# Fitting a minibinder to the helical face of a JAB domain protein

A surface that mixes hydrophobic side chains with positive charges poses a double problem: a binder must cover the greasy parts while leaving the charged groups either solvated or paired. This site, on a JAB domain-containing protein from Bdellovibrionales, is such a surface, with aromatic rings and leucines lying among arginines and lysines.

Target sequence: MSTAVCLSNSQLSFKYFQKYIKNDVEEVWVVALNSHKNPLKTQCIFKGTVDCCILHPRDIFRFAYKENASGIIIAHNHPSQYPQPSKEDVLITKKLKKASYFLNLPLIDHIIISATTYFSFADNGWPKNYSSSSSIKIGL

Starting binder sequence: DVLENFRYLIMDYLMEGDEEEVIRIAKSIKPNMNPKQKKEIAKYLRKLIRKAKKLGDDDTLKVFIKLLRIIAGDGDDDDDDDEDDDN

Here is the predicted structure of the unmutated complex.
Amino acid sequence: MSTAVCLSNSQLSFKYFQKYIKNDVEEVWVVALNSHKNPLKTQCIFKGTVDCCILHPRDIFRFAYKENASGIIIAHNHPSQYPQPSKEDVLITKKLKKASYFLNLPLIDHIIISATTYFSFADNGWPKNYSSSSSIKIGL
Amino acid sequence: DVLENFRYLIMDYLMEGDEEEVIRIAKSIKPNMNPKQKKEIAKYLRKLIRKAKKLGDDDTLKVFIKLLRIIAGDGDDDDDDDEDDDN
């Protein structure tokens, strides 16, 4: 709780998650943040070899609620070292961003990590294909 | 905790989209709720409904309205919540 780390941008988040993610299999990690973007707790949510993410979304939000988080950052790696999001990554990110809105647990970023570089949805734009012809956008 | 379990039910619905499952489970847990718990869950659902309206997500909105109807008294439940707190 009294940490020297503030995850105020994607580069800092990348460096933070490099401590946790090994590059042997795909892993999904989440960090619960306080209102100052300081890490409260960091948890591995999934380890596996499946290309499409088999997340249990309740595990992410259950963890965040247990930690009384003001927001979360989610990170995962591509063992291929190619950090661009897959179609499945985009689809799950849409769902997570929508769920975070309803659950009052802001998804600050979703970051895809390789050993030397990363992709940040916050930096590159959140998926915006919400639904039908409605023009309502979640933003960020 | 009944409220906590209901929040997890909402989390699952938001990620999986299974309307039939969320309705079925809500009906199965309603008999275990006391009036205070029903009131808390109904208040939570009304907040979710406002968010769905603001987002323009009609499919989600319809499901949350169905859930509120189940919790707040479709059937034999009384007509409380007449204590509007806009005082």

All structures here are computed, and each outcome is a prediction about binding rather than a measurement.

In the starting 87-residue binder, helix 1 lies across the target's Arg58, Phe61, Arg62 and Tyr65 and reaches Lys95, Ala99 and Leu103. Binder helices 3 and 4 gather around target Phe102, and the binder's Asp57 pairs with target Lys98. Every substitution is in the binder, and each variant is compared with the parent, the leading design at that point.

## The arginine patch and the aromatic ridge

The first variant changes Tyr8 to Arg, Asp12 to Glu, Glu16 to Arg and Lys54 to Asp. Predicted binding is much weaker. Tyr8 rests against target Arg62 in the parent, whereas Arg8 brings a like charge close to it. Glu12 fails to keep the salt bridge that Asp12 makes with target Arg58, and the binder shifts. Repulsion and a lost ion pair are plausible causes, though neither is tested alone.

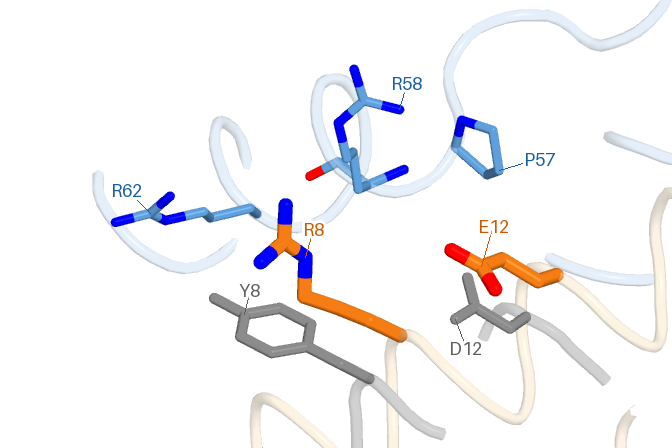
Tyr8 to Arg and Asp12 to Glu near target Pro57, Arg58 and Arg62, with old side chains gray, new ones orange and target residues blue. Throughout, dashed lines are the polar contacts of just the one model drawn; the text counts only contacts that most of the models share.

Next come Tyr44 to Ala, Ala52 to Glu, Leu55 to Ile and Phe64 to Tyr, which together are predicted to be very damaging. The model cannot place this binder reliably, so the new contacts are unknown. The parent's Ala52, Leu55 and Phe64 all touch target Phe102, and adding a carboxylate and a hydroxyl around that nonpolar ring may be costly.

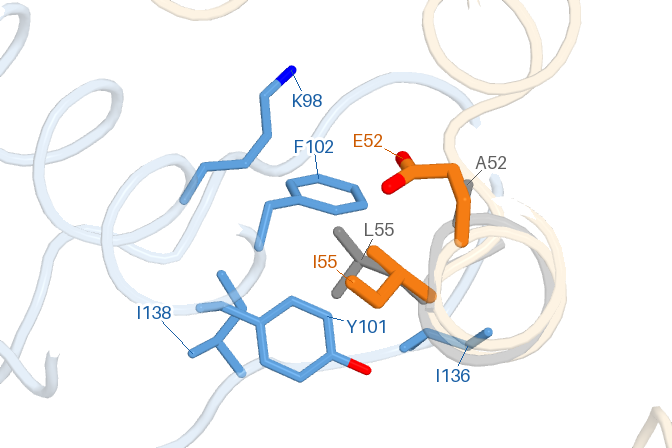
Leu55 to Ile and Ala52 to Glu, overlaid on the parent's pose near target Lys98, Tyr101 and Phe102.

With Met15 to Leu, Lys51 to His, Leu55 to Gln and Phe64 to Tyr, the binder is far less likely to bind, by the model. Again no dependable pose emerges. The set disturbs both ends of the interface: Met15 lies against target Pro57, Lys95 and Leu96, while the other three residues help cover the ridge formed by target Tyr101 and Phe102.

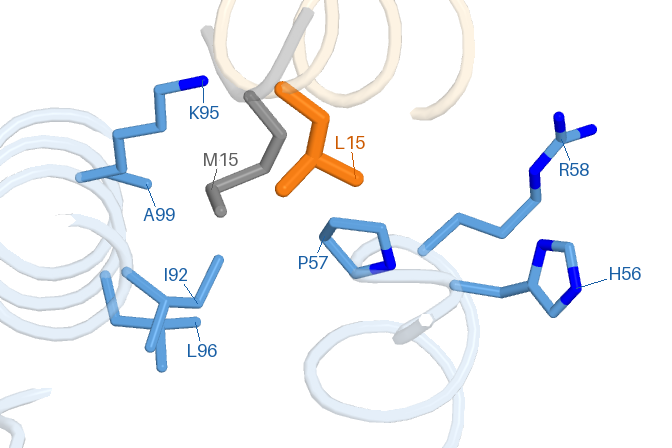
Met15 to Leu, overlaid on the parent's pose near target Pro57, Lys95 and Leu96.

## The contact face of helix 1

Leu14 to Ile, on its own, is predicted to be tolerated. The new side chain still touches target Ala99 and Phe102, trading Leu103 for Lys98, while a little packing is lost elsewhere. The position seems to accept a differently branched hydrophobic group.

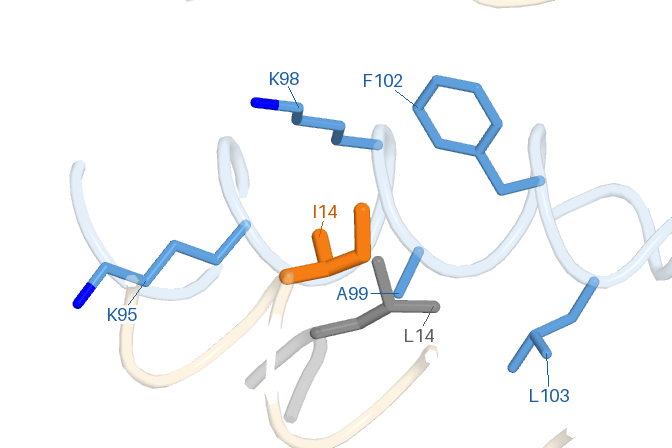
Leu14 to Ile beside target Lys98, Ala99, Phe102 and Leu103.

Changing Arg7 to Lys leaves predicted affinity about the same. Arg7 has no consistent partner, and the lysine only grazes target Leu103, so this swap of positive side chains adds little to the interface.

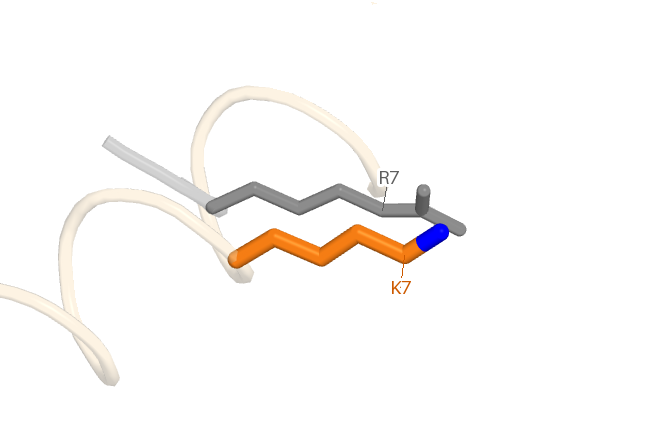
Arg7 to Lys, with no target residue near enough to be drawn.

The next variant combines Val2 to Ala, Arg7 to Lys, Met11 to Val and Asp74 to Leu, and the modelled interaction gets stronger. Val11 keeps methionine's contacts with target Phe61 and Leu103, gives up Tyr65, and gains Pro57 and Arg58. The binder's Lys7 and Tyr8 now settle against target Tyr65, perhaps because the shorter valine leaves room. Positions 2 and 74 stay off the interface, and Lys7 alone was neutral, so Val11 is a likely but unproven contributor. All four substitutions pass into the new parent.

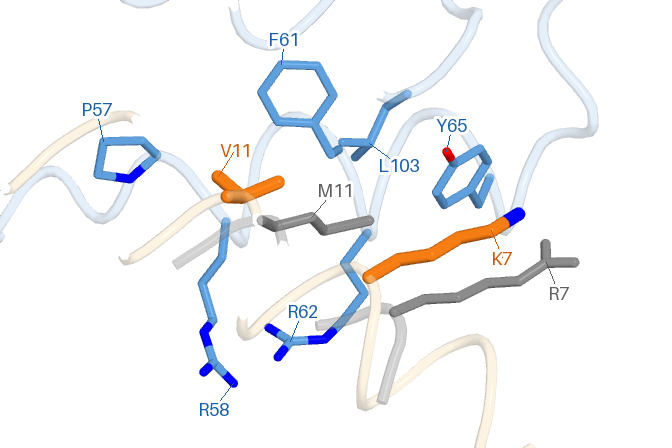
Met11 to Val and Arg7 to Lys near target Pro57, Arg58, Phe61, Tyr65 and Leu103.

## Helix 1 and the lysine flank

Met15 to Phe, Leu48 to Phe, Asp57 to Trp and Asp58 to Gln together make predicted affinity much lower. No trustworthy complex is available to inspect. Tryptophan cannot reproduce Asp57's salt bridge to target Lys98, and a larger residue at 48 might crowd target Phe102.

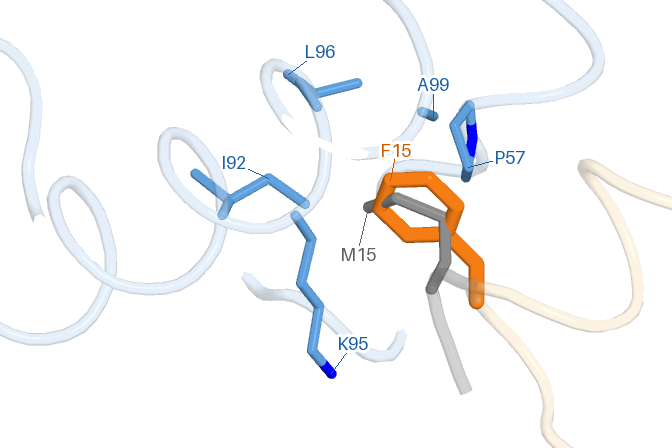
Met15 to Phe near target Pro57, Ile92, Lys95 and Leu96.

The single substitution Tyr8 to Val is predicted to be strongly damaging. The tyrosine spans target Arg58, Arg62 and Tyr65, but valine only brushes Arg58, and the binder's Lys7 loses hold of Tyr65 too. Small gains elsewhere do not compensate. An aromatic face suits the flat guanidinium groups of arginine, and in this parent valine appears too short to replace it.

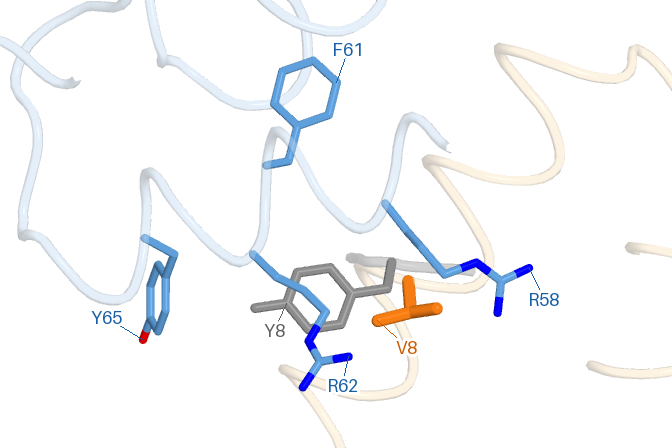
Tyr8 to Val beside target Arg58, Phe61, Arg62 and Tyr65.

When Tyr8 to Asp joins Leu9 to Phe, Leu48 to Val and Asp57 to Leu, predicted binding is far weaker. The placement is too uncertain to show new contacts. Aspartate might seem a natural partner for the target's arginines, but this set removes both the ring that covers them and the charge that pairs with target Lys98.

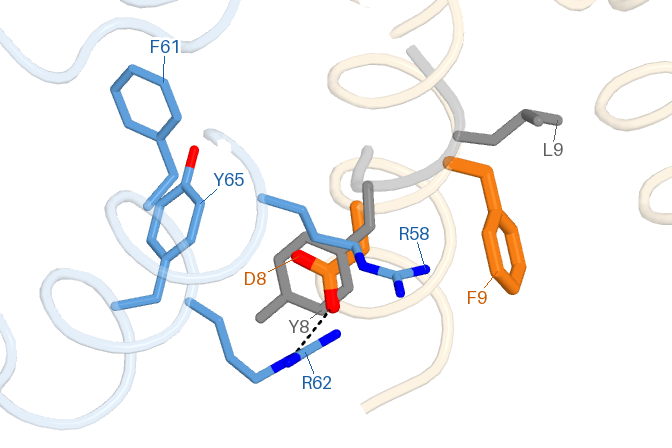
Tyr8 to Asp and Leu9 to Phe near target Arg58, Arg62 and Tyr65.

Another variant carries Tyr8 to Val, Leu14 to Val, Met15 to Phe and Ile65 to Phe. Predicted affinity is essentially unchanged. Here Val8 does reach target Arg58 and Arg62, Val14 adds contacts with target Lys95 and Lys98, and Phe15 preserves methionine's contacts. The binder's Ile10 also meets target Phe102 and Leu103. Helix 1 may be seated differently enough to offset the missing tyrosine, which shows how a substitution's cost can depend on its neighbours. The parent is retained.

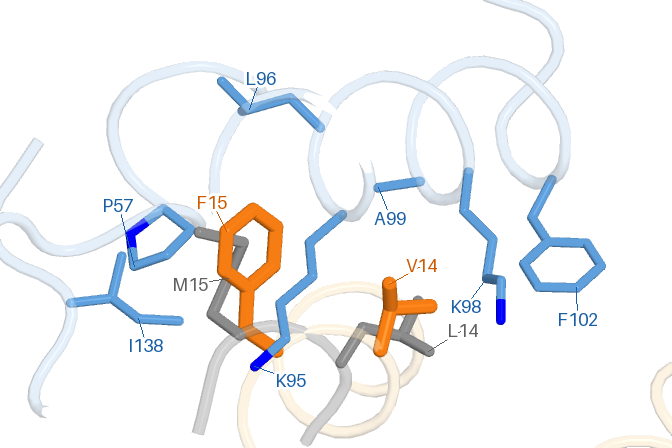
Met15 to Phe and Leu14 to Val near target Pro57, Lys95, Lys98, Ala99 and Phe102.

## Around target Tyr101 and Phe102, and the patch by Pro57

The modelled interaction gets much weaker with Met15 to Tyr, Ala52 to Arg, Asp57 to Glu and Asp58 to Ala. The model finds no convincing arrangement. Position 57 keeps its charge, but a long, charged arginine replaces the small alanine next to target Phe102. This echoes the earlier variant containing Glu52, although neither isolates that position.

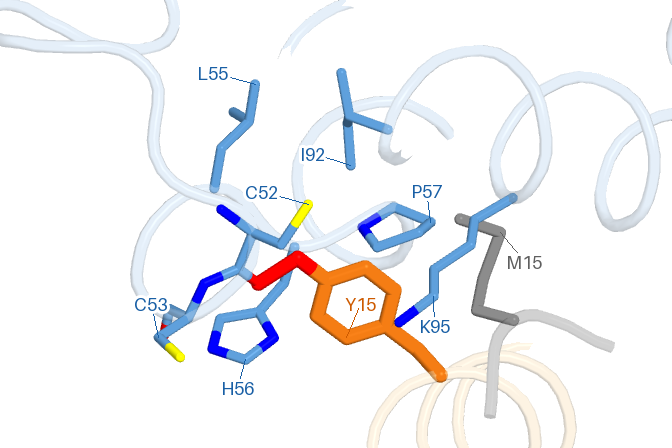
Met15 to Tyr near target His56, Pro57, Ile92 and Lys95.

Lys7 to Leu, Lys51 to Tyr, Lys54 to Trp and Thr60 to Gln leave the binder much less likely to bind, by the model. Its pose is unresolved. In the parent, Lys51 lies along target Tyr101 and Phe102 and hydrogen bonds to the backbone of Tyr101, while Thr60 touches Phe102. Bulkier replacements may not fit this arrangement.

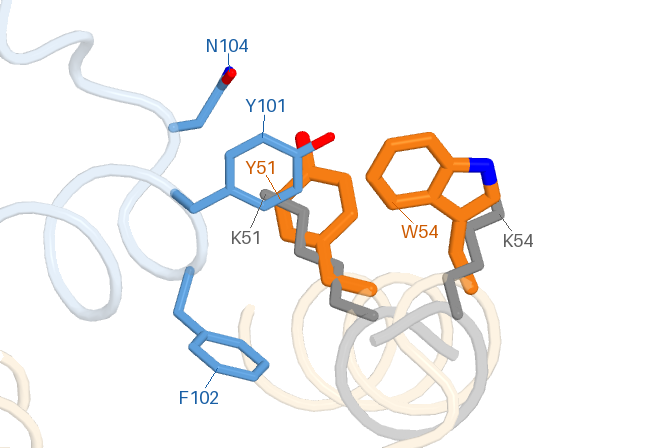
Lys51 to Tyr and Lys54 to Trp near target Tyr101, Phe102 and Asn104.

For Met15 to Leu, Lys51 to Ser, Leu55 to His and Asp57 to Trp, predicted affinity is far lower. Ser51 lacks the hydrogen bond to the target's Tyr101 backbone, His55 lets go of target Phe102, and Leu15 loses target Leu96. Trp57 leans on target Lys98 and Phe102 in place of the salt bridge, and the binder moves. The added aromatic surface apparently does not repay these losses.

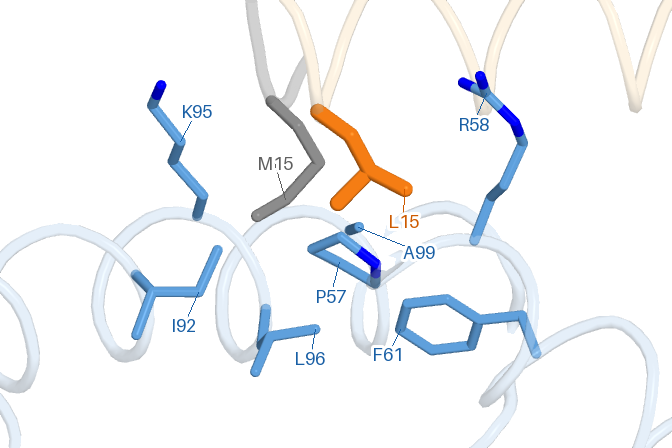
Met15 to Leu near target Pro57, Arg58, Lys95 and Leu96.

The combination of Ile10 to Leu, Lys51 to Glu, Leu55 to Val and Asp57 to Asn is predicted to be damaging. Leu10 gains firmer contact with target Leu103, and Glu51 hydrogen bonds to target Tyr101. However, the shorter Val55 no longer reaches target Phe102, neutral Asn57 forms no salt bridge, and Met15 loses its backbone hydrogen bond to target Lys95. These losses probably outweigh the gains.

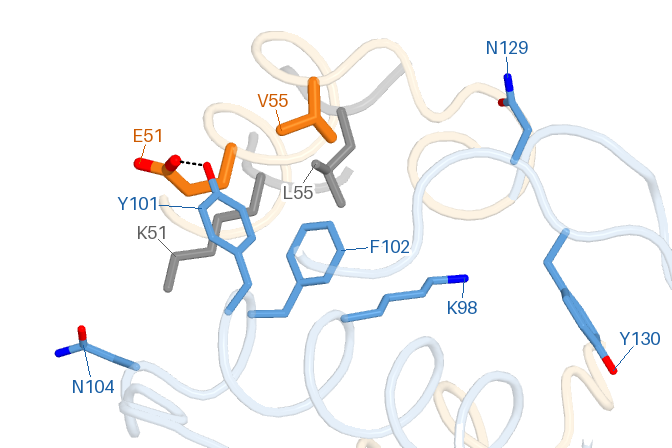
Leu55 to Val and Lys51 to Glu near target Lys98, Tyr101, Phe102 and Asn104.

Leu48 to Ser, made alone, is predicted to be advantageous, and this variant becomes the parent. Serine still touches target Phe102. The gains lie on helix 1, where Glu4 meets target Tyr65, Lys7 meets target Leu103 and Leu14 meets target Lys98. A smaller residue may let the whole binder sit closer, though the local contact does not itself explain the improvement.

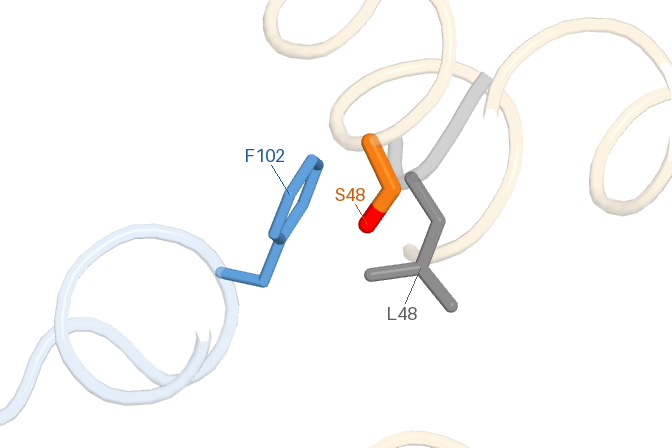
Leu48 to Ser beside target Phe102.

Met15 to Phe, Tyr44 to His, Leu55 to Tyr and Asp57 to Asn make predicted binding much weaker. The complex cannot be modelled with confidence. The set replaces Tyr44, which now hydrogen bonds to the backbone of target Phe102, enlarges position 55 and removes the charge facing target Lys98. Phe15 was accommodated in an earlier variant, so it need not be the cause.

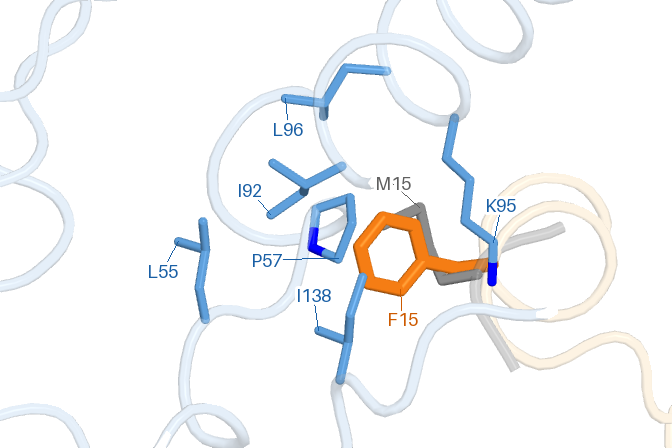
Met15 to Phe near target Pro57, Ile92, Lys95 and Leu96.

With Glu4 to Thr, Met15 to Val, Lys51 to Asp and Asp58 to Asn, the modelled interaction gets far weaker. Val15 keeps its backbone hydrogen bond to target Lys95, but its side chain reaches only Pro57. Asp51 loses the hydrogen bonds to target Tyr101 and Asn104, and Thr4 scarcely meets target Tyr65. All three side chains are shorter than before, suggesting a loss of reach.

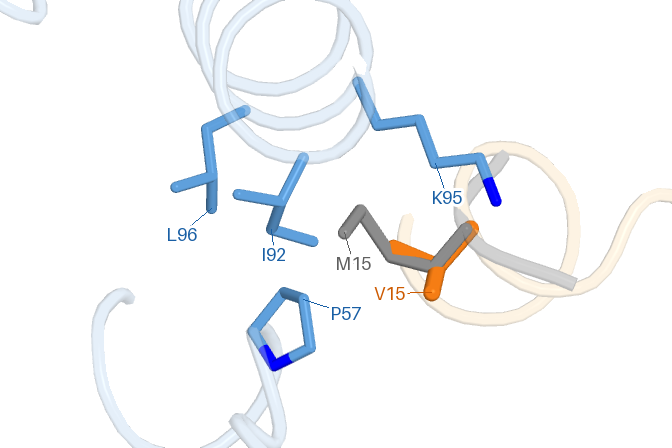
Met15 to Val near target Pro57, Ile92, Lys95 and Leu96.

## The whole interface

The best design carries Val2 to Ala, Arg7 to Lys, Met11 to Val, Leu48 to Ser and Asp74 to Leu. Its interface is modelled with confidence, and its predicted binding is much stronger than that of the start.

Final binder sequence: DALENFKYLIVDYLMEGDEEEVIRIAKSIKPNMNPKQKKEIAKYLRKSIRKAKKLGDDDTLKVFIKLLRIIAGLGDDDDDDDEDDDN

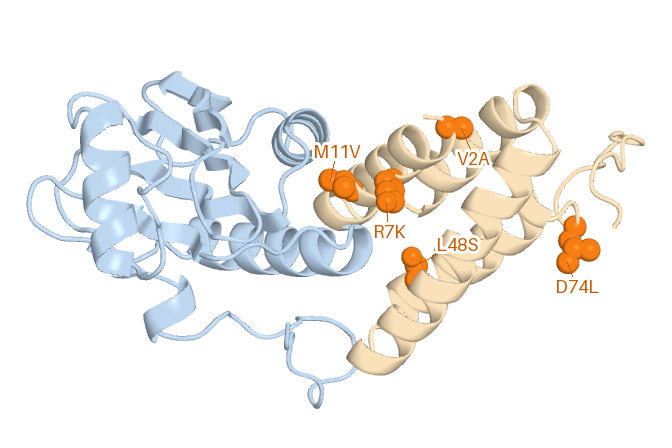
The final complex, with the target pale blue, the binder pale orange and side chains that differ from the start as orange spheres.

On binder helix 1, the predictions favor tyrosine at 8 across target Arg58, Arg62 and Tyr65, a compact valine at 11 against target Phe61, and aspartate at 12 paired with target Arg58. Position 14 accepts several aliphatic residues. Position 15 appears to need enough hydrophobic reach to span target Pro57 and Leu96, as methionine does.

Around target Phe102, they favor close but uncrowded cover from the binder's Ser48, Ala52, Leu55, Thr60 and Phe64. Binder Tyr44 and Lys51 add hydrogen bonds to the target backbone, and Asp57 pairs with target Lys98.

The predictions argue against positive charge at 8, charged or bulky residues at 52, shortening the side chains at 51 and 55, and giving up either salt bridge. Those cautions come from combined substitutions, so they are less certain than the single-substitution evidence for keeping Tyr8 and choosing Ser48.